# A nanobody against the sulfur carrier TusA

The target was TusA from *Vibrio breoganii*, a small protein that relays sulfur for the 2-thiouridine modification of tRNA.

Target sequence: MELLNVKTLLCPEPVMMVRKAVRKMKEGEQLKILATDPSTQRDLPAFCMHMDHTLVEQSANDGVFTFIIQKGNC

Starting nanobody: QVQLQESGGGLVQAGGSLRLSCAASGNVDSVLVYGWYRQAPGKERELVASIYSDGGIDYADSVKGRFTISRDNAKNTVYLQMNSLKPEDTAVYYCAAVDDSGLYVNTDNPRDYDYWGQGTQVTVSS

Predicted starting complex, target first:
Amino acid sequence: MELLNVKTLLCPEPVMMVRKAVRKMKEGEQLKILATDPSTQRDLPAFCMHMDHTLVEQSANDGVFTFIIQKGNC
Amino acid sequence: QVQLQESGGGLVQAGGSLRLSCAASGNVDSVLVYGWYRQAPGKERELVASIYSDGGIDYADSVKGRFTISRDNAKNTVYLQMNSLKPEDTAVYYCAAVDDSGLYVNTDNPRDYDYWGQGTQVTVSS
């Protein structure tokens, strides 16, 4: 599992790090993201929609937001 | 800095069970993921199970349904419950951890883990 730790980073840095990581991935590979900036709950689903990636999981627990993104066909 | 110490290994017959423990000390609040690795003679280290700071868990396909990873935060201890053991599970089992100093981690790559225990031998006889 590829893990991206963007806890303590603020908008726009989490989305920028996710975009950079996904660019290096192969189609169908998954990325787990740990974040704390509330803007990620809007920005990461929007990123997946715009880039045709799959948002496999989105959850929140104790101020930590977890995302799993699967790289789609582009 | 994190220190890891495994225990609970031993000799067991096929079909048996063991529970491994990994006691963590030091800056344990910084850990992003704990992993159990194993290395059989003549093979590379392989990830068996991981537990993430968010409570997420992953298993290798070869152990799904037989092994359970868990964590006791009060004791700073990670457990690996191994059931229905097979001779092919024979290996040295290592506890490993990654702290939050880095941004990007491949949890299947042992080179990405910052901290390792010394390992505990598990031997499954037929």

Numbering runs sequentially along each chain and follows no antibody scheme. Every structure and every effect on binding that we will see was computed, and none was measured.

The site was the target's N-terminal strand and the sheet beside it. The nanobody's CDR3 ran along that strand, with Leu103, Val105 and Thr107 pairing backbone to backbone with target Asn5, Leu3 and Met1. CDR2 lay over the sheet, and Leu32 of CDR1 rested on target Leu3 and Asn5. This design was our first baseline, the best so far, and each candidate was built on the baseline of its day.

## The loops around the N-terminal strand

We began with S53D/D54T/N106H, and predicted binding was greatly reduced. In the baseline, binder Asp54 formed a salt bridge with target Lys32, Asn106 hydrogen-bonded to target Glu2, and Ser53 only grazed the surface. The candidate had no reliable placement, so we could not tell which replacement mattered.

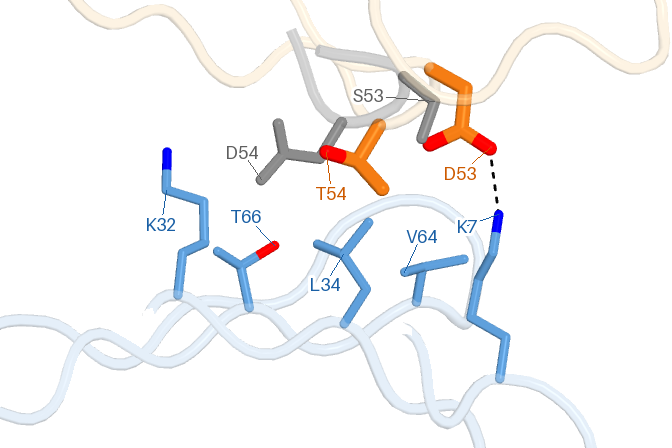
D54T and S53D near target Lys7, Lys32, Leu34 and Thr66, with old side chains in gray, new ones in orange and target residues in blue. Here and below, any dashes link polar atoms that lie close in one sampled model; the discussion ignores those that don't recur across predictions.

Next came L32I/D100S/T107H, which was far less likely to bind, by the model. Binder Leu32 and Thr107 had both held the target's strand, while Asp100 only brushed it at Asn5. A differently branched side chain at 32 or a ring at 107 may have fitted poorly, but no dependable complex emerged to show it.

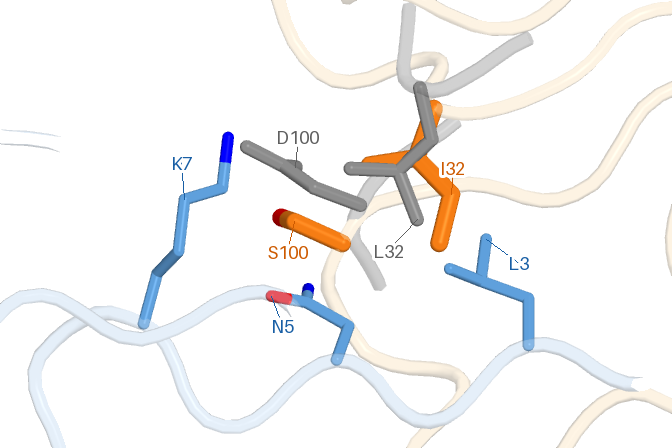
L32I and D100S beside target Leu3, Asn5 and Lys7.

With N106Y alone, predicted affinity decreased sharply. The binder's asparagine had lain against target Glu2 and hydrogen-bonded to it, and with tyrosine the docking became uncertain. Perhaps a rigid aromatic ring was hard to accommodate there.

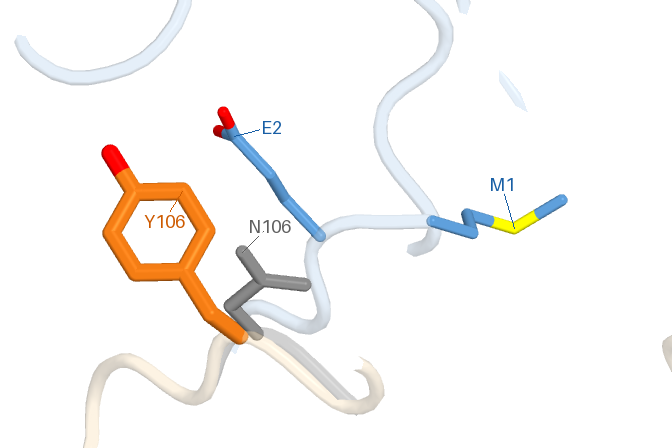
N106Y beside target Met1 and Glu2.

D108E left predicted binding essentially unchanged. Binder Glu108 made the same hydrogen bond to the backbone of target Met1 as aspartate had, so the extra methylene seemed to matter little. We still had our original baseline.

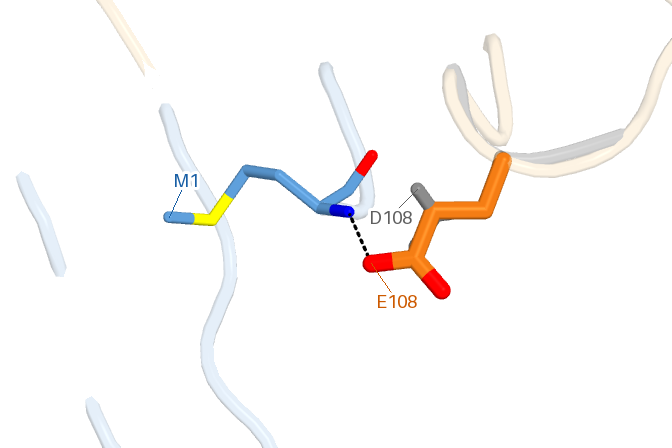
D108E next to target Met1.

## CDR2 and the face of the sheet

The D54N candidate was predicted to bind more weakly. Besides pairing with target Lys32, binder Asp54 had packed on Leu34 and hydrogen-bonded to Thr66, whereas the asparagine version could not be placed with confidence. Asparagine keeps nearly the same shape but drops the charge, which suggests that the salt bridge mattered.

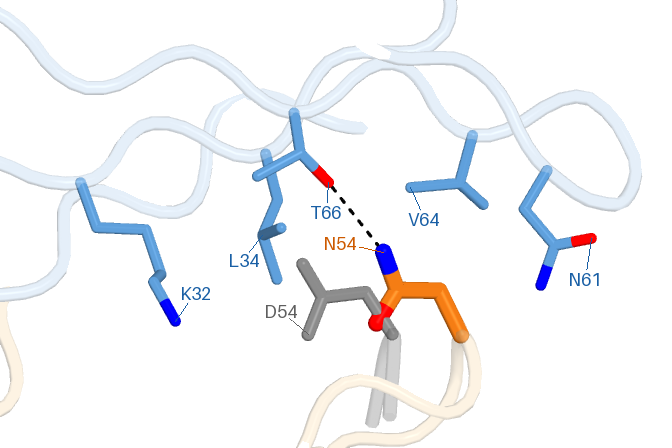
D54N among target Lys32, Leu34 and Thr66.

For D54R/D58N/G102D, predicted binding was heavily reduced. Binder Asp58 and Gly102 had made only glancing contact, with target Met1 and Asn5 respectively. Arginine at 54 would bring a positive charge toward target Lys32, making it the natural suspect, though three replacements and no trustworthy structure left that unproven.

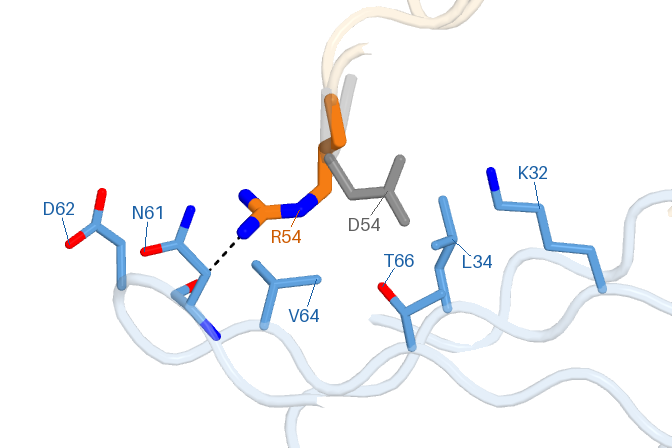
D54R near target Lys32, Leu34, Asp62 and Thr66.

Y52N made the nanobody much less likely to bind in the model. Binder Tyr52 had covered target Met1, Leu3 and Lys32, and the candidate found no convincing pose. A small polar amide was probably a poor partner for this largely greasy patch.

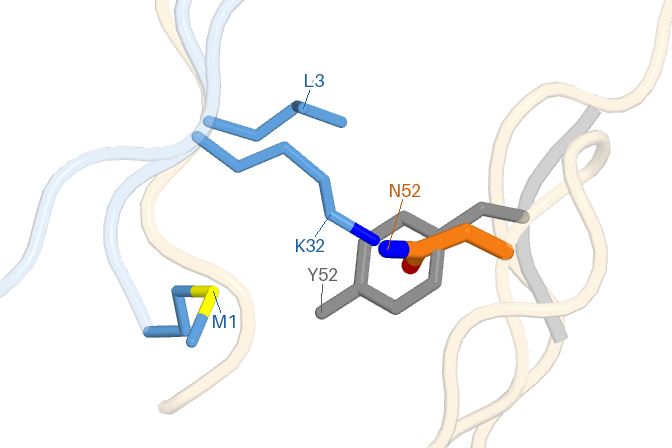
Y52N facing target Met1, Leu3 and Lys32.

## CDR3 and its neighbours

With L103H, predicted binding was improved. Binder His103 kept leucine's backbone pairing with target Asn5, added a hydrogen bond to that residue's backbone, and packed against target Leu9 and the helix residue Met17. Histidine offers both a flat face and polar nitrogens, which plausibly suited a spot where exposed backbone meets nonpolar side chains. This candidate became the baseline.

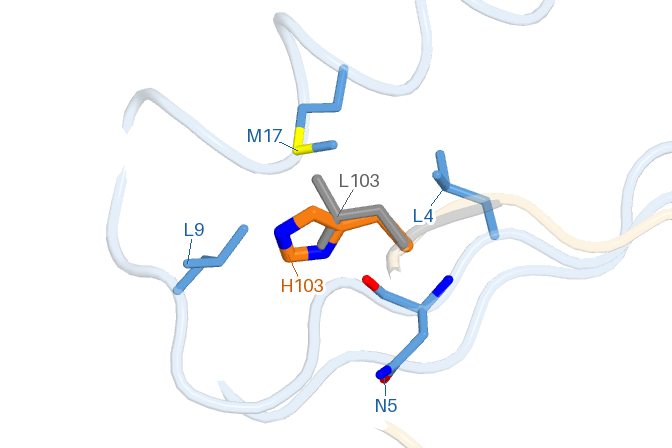
L103H among target Leu4, Asn5, Leu9 and Met17.

On that background, L32I/S53K/D54M was predicted to bind far more weakly, and no secure placement was found. Methionine could not replace the charge pairing of binder Asp54 with target Lys32. However, Leu32's packing on the target strand and Ser53's light touch on target Leu34 were also at stake, so the cause stayed open.

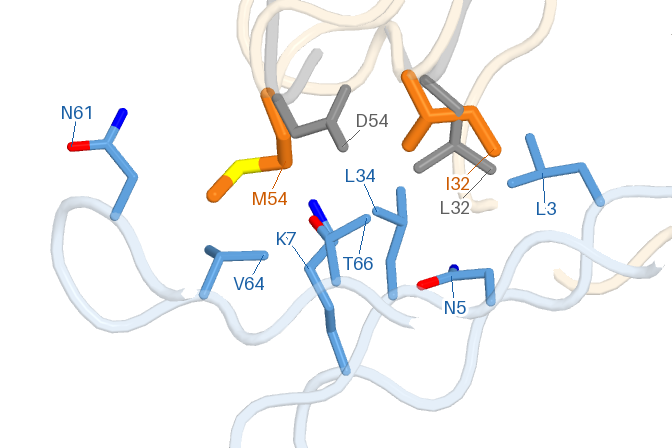
L32I and D54M near target Leu3, Asn5, Leu34 and Thr66, with the variant laid onto the earlier design's pose.

G102Y left predicted affinity about where it was. In this baseline, binder Gly102 hydrogen-bonded to target Asn5 through its backbone, and tyrosine did the same. Binder Thr107 picked up packing on target Leu3, but the new ring found no partner, and we did not keep it.

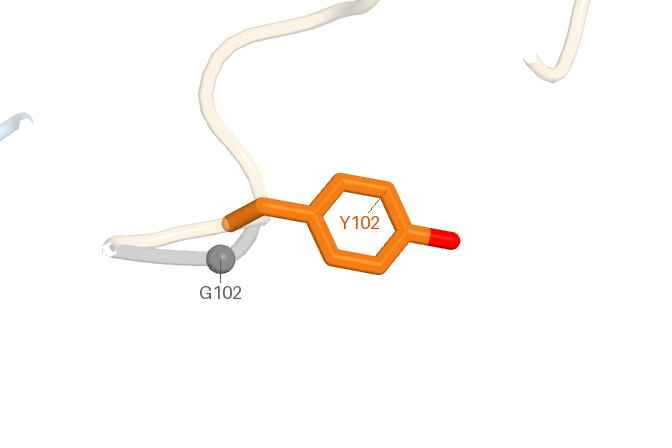
G102Y, with no target residue close enough to be drawn.

Predicted affinity decreased with Y52F/Y104R/N106D. Binder Phe52 retained the contacts of tyrosine. Arg104 traded tyrosine's hydrogen bond and packing on target Glu2 for a salt bridge, and reached target Ala21. Meanwhile Asp106 lost asparagine's hydrogen bond and put a negative charge close to that same glutamate. The repulsion may have outweighed the new salt bridge, although neither was tested alone.

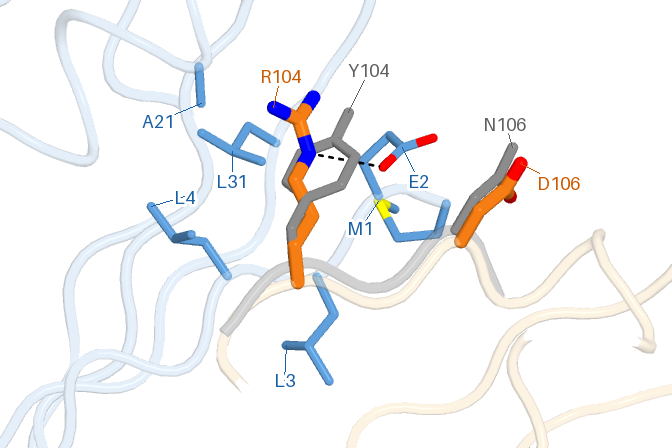
Y104R and N106D around target Glu2, Leu4 and Ala21.

D58T/Y104Q/T107N reduced predicted binding severely. Binder Tyr104 had engaged target Glu2, Thr107 had hydrogen-bonded to Met1, and Asp58 had been marginal. Glutamine and asparagine can form hydrogen bonds too, but may have lacked the right shapes; the pose was too uncertain to say.

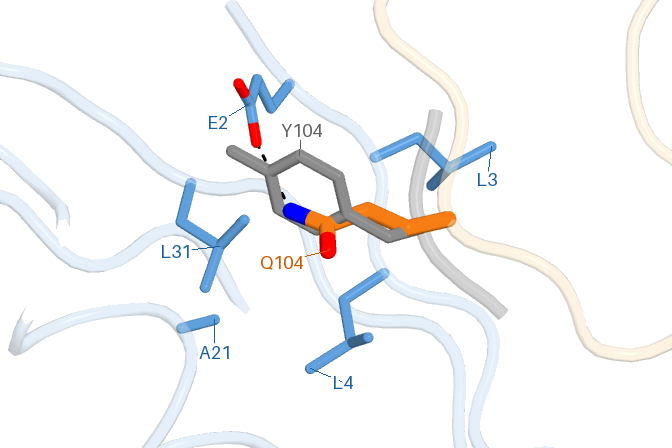
Y104Q near target Glu2, Leu4, Ala21 and Leu31.

## Around target Met1, Glu2 and Leu3

The Y52Q/D58Y/V105S candidate was much less likely to bind, by the model, and had no reliable docking. Binder Tyr52 and Val105 had both packed on target Leu3, while Asp58 skimmed Met1. Making both partners of that leucine polar was a plausible cause, and serine also favors strand geometry less than valine does.

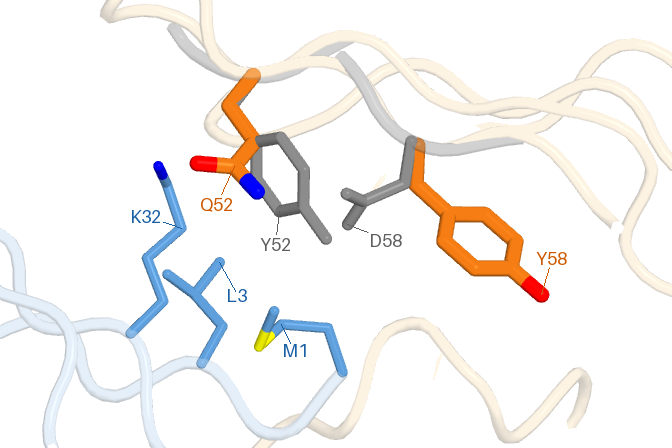
Y52Q and D58Y near target Met1, Leu3 and Lys32, with the variant laid onto the earlier design's pose.

With Y52V, predicted affinity increased. Binder Val52 only lightly touched target Leu3, Lys32 and Leu34, giving up tyrosine's broader packing. Elsewhere, though, binder Asp100 gained a hydrogen bond to target Asn5 and a salt bridge with Lys7. The smaller side chain may have let the nanobody settle differently while, unlike asparagine or glutamine, keeping the patch nonpolar. Val52 joined His103 in the baseline.

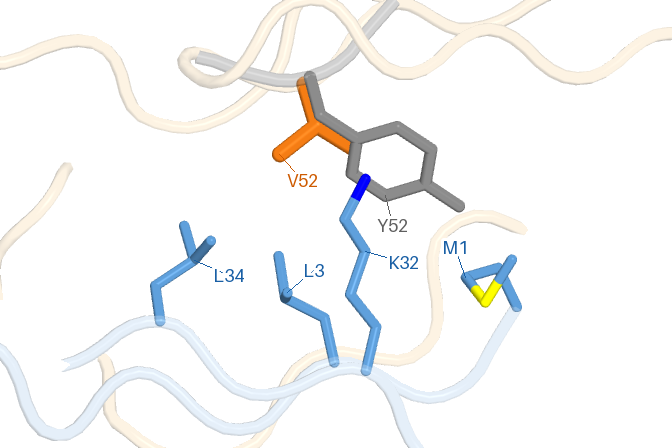
Y52V facing target Met1, Leu3, Lys32 and Leu34.

D58E/G102V/N106R was predicted to bind more tightly. Binder Glu58 still just grazed target Met1, and Val102 kept the backbone hydrogen bond to Asn5. Arg106 packed on target Glu2 without asparagine's hydrogen bond, while binder Asp100 and Asp108 each lost one, to target Asn5 and Met1 respectively. These contacts did not explain the gain. A flexible, positive side chain near Glu2 might have helped, but no salt bridge appeared and no replacement was isolated. All three entered the baseline.

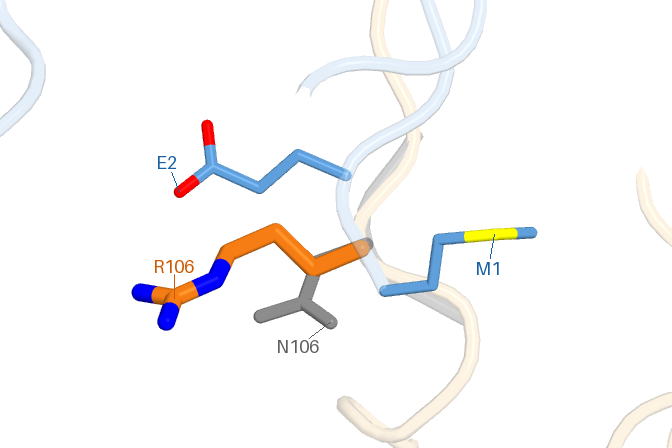
N106R beside target Met1 and Glu2.

## The rim of the site and target Lys7

After N109D, predicted binding was practically unchanged. Neither asparagine nor aspartate at this binder position held any steady contact with the target, so the baseline stood.

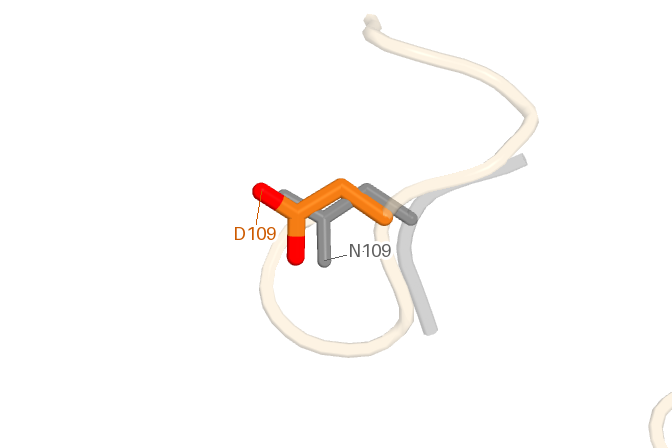
N109D, with no target residue near enough to be shown.

S53D, now on its own, also left predicted binding much the same. Binder Ser53 had brushed target Lys7 and Leu34, and aspartate formed a salt bridge with Lys7. That lysine already had binder Asp100 as a partner, so a second may have added little. We kept serine.

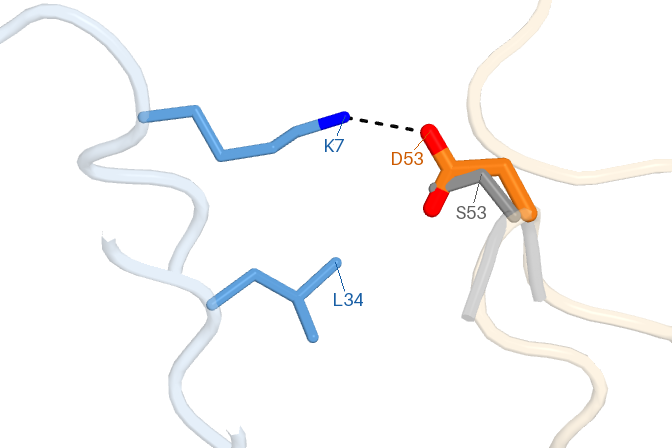
S53D near target Lys7 and Leu34.

With D100Y, predicted affinity decreased steeply. Binder Tyr100 preserved the backbone hydrogen bond to target Asn5, but merely packed on Lys7 where aspartate had formed a salt bridge. Losing that charge pair was the likely cause, and the baseline kept Asp100.

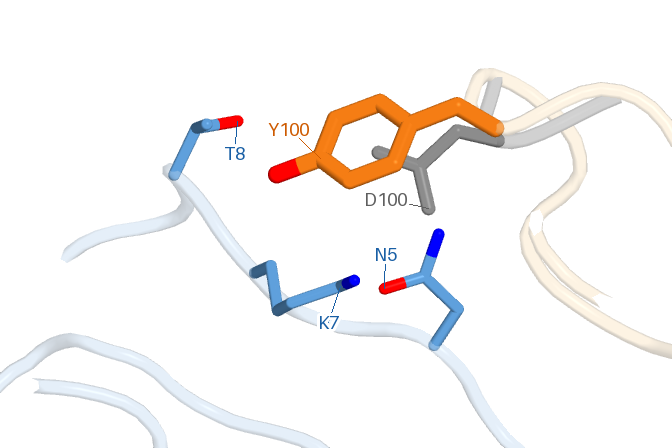
D100Y beside target Asn5, Lys7 and Thr8.

## What this target wants from a binder

The best design carried Y52V/D58E/G102V/L103H/N106R. It was predicted to bind far more tightly than the starting nanobody, with a confidently modelled interface.

Final sequence: QVQLQESGGGLVQAGGSLRLSCAASGNVDSVLVYGWYRQAPGKERELVASIVSDGGIEYADSVKGRFTISRDNAKNTVYLQMNSLKPEDTAVYYCAAVDDSVHYVRTDNPRDYDYWGQGTQVTVSS

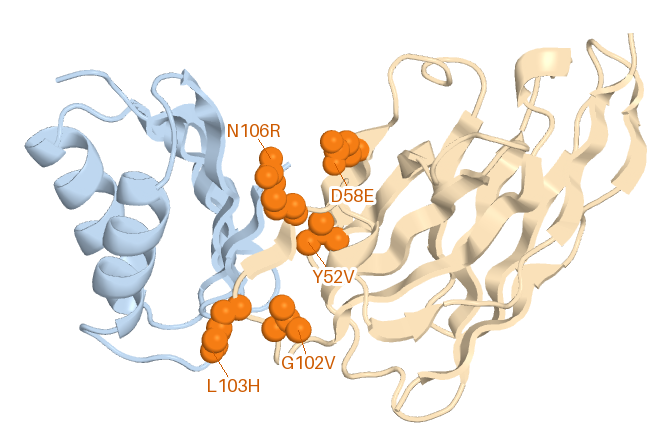
The whole final complex, with the target in pale blue, the binder in pale orange and side chains that differ from the start as orange spheres.

The predictions favored a CDR3 that paired with the target's N-terminal strand through the backbones of binder residues 103, 105 and 107. At 103 they preferred histidine, which added a hydrogen bond and reached target Leu9 and Met17. They also favored two binder aspartates, Asp54 facing target Lys32 and Asp100 facing Lys7, and a compact nonpolar residue at binder position 52, sharing target Leu3 with Leu32.

Beside target Glu2, the best design held Tyr104 and Arg106, though the arginine's own contribution remained unknown. Binder Leu32, Tyr104, Val105 and Thr107 were only ever replaced in combinations, all unfavorable, so keeping them was the cautious reading. Binder positions 53, 102, 108 and 109 tolerated the single replacements tried.

The predictions argued against removing either of those two negative charges, against a polar amide at 52, and against tyrosine or, less certainly, an acid at 106. A new contact alone did not guarantee a predicted gain, as the extra salt bridge from position 53 showed.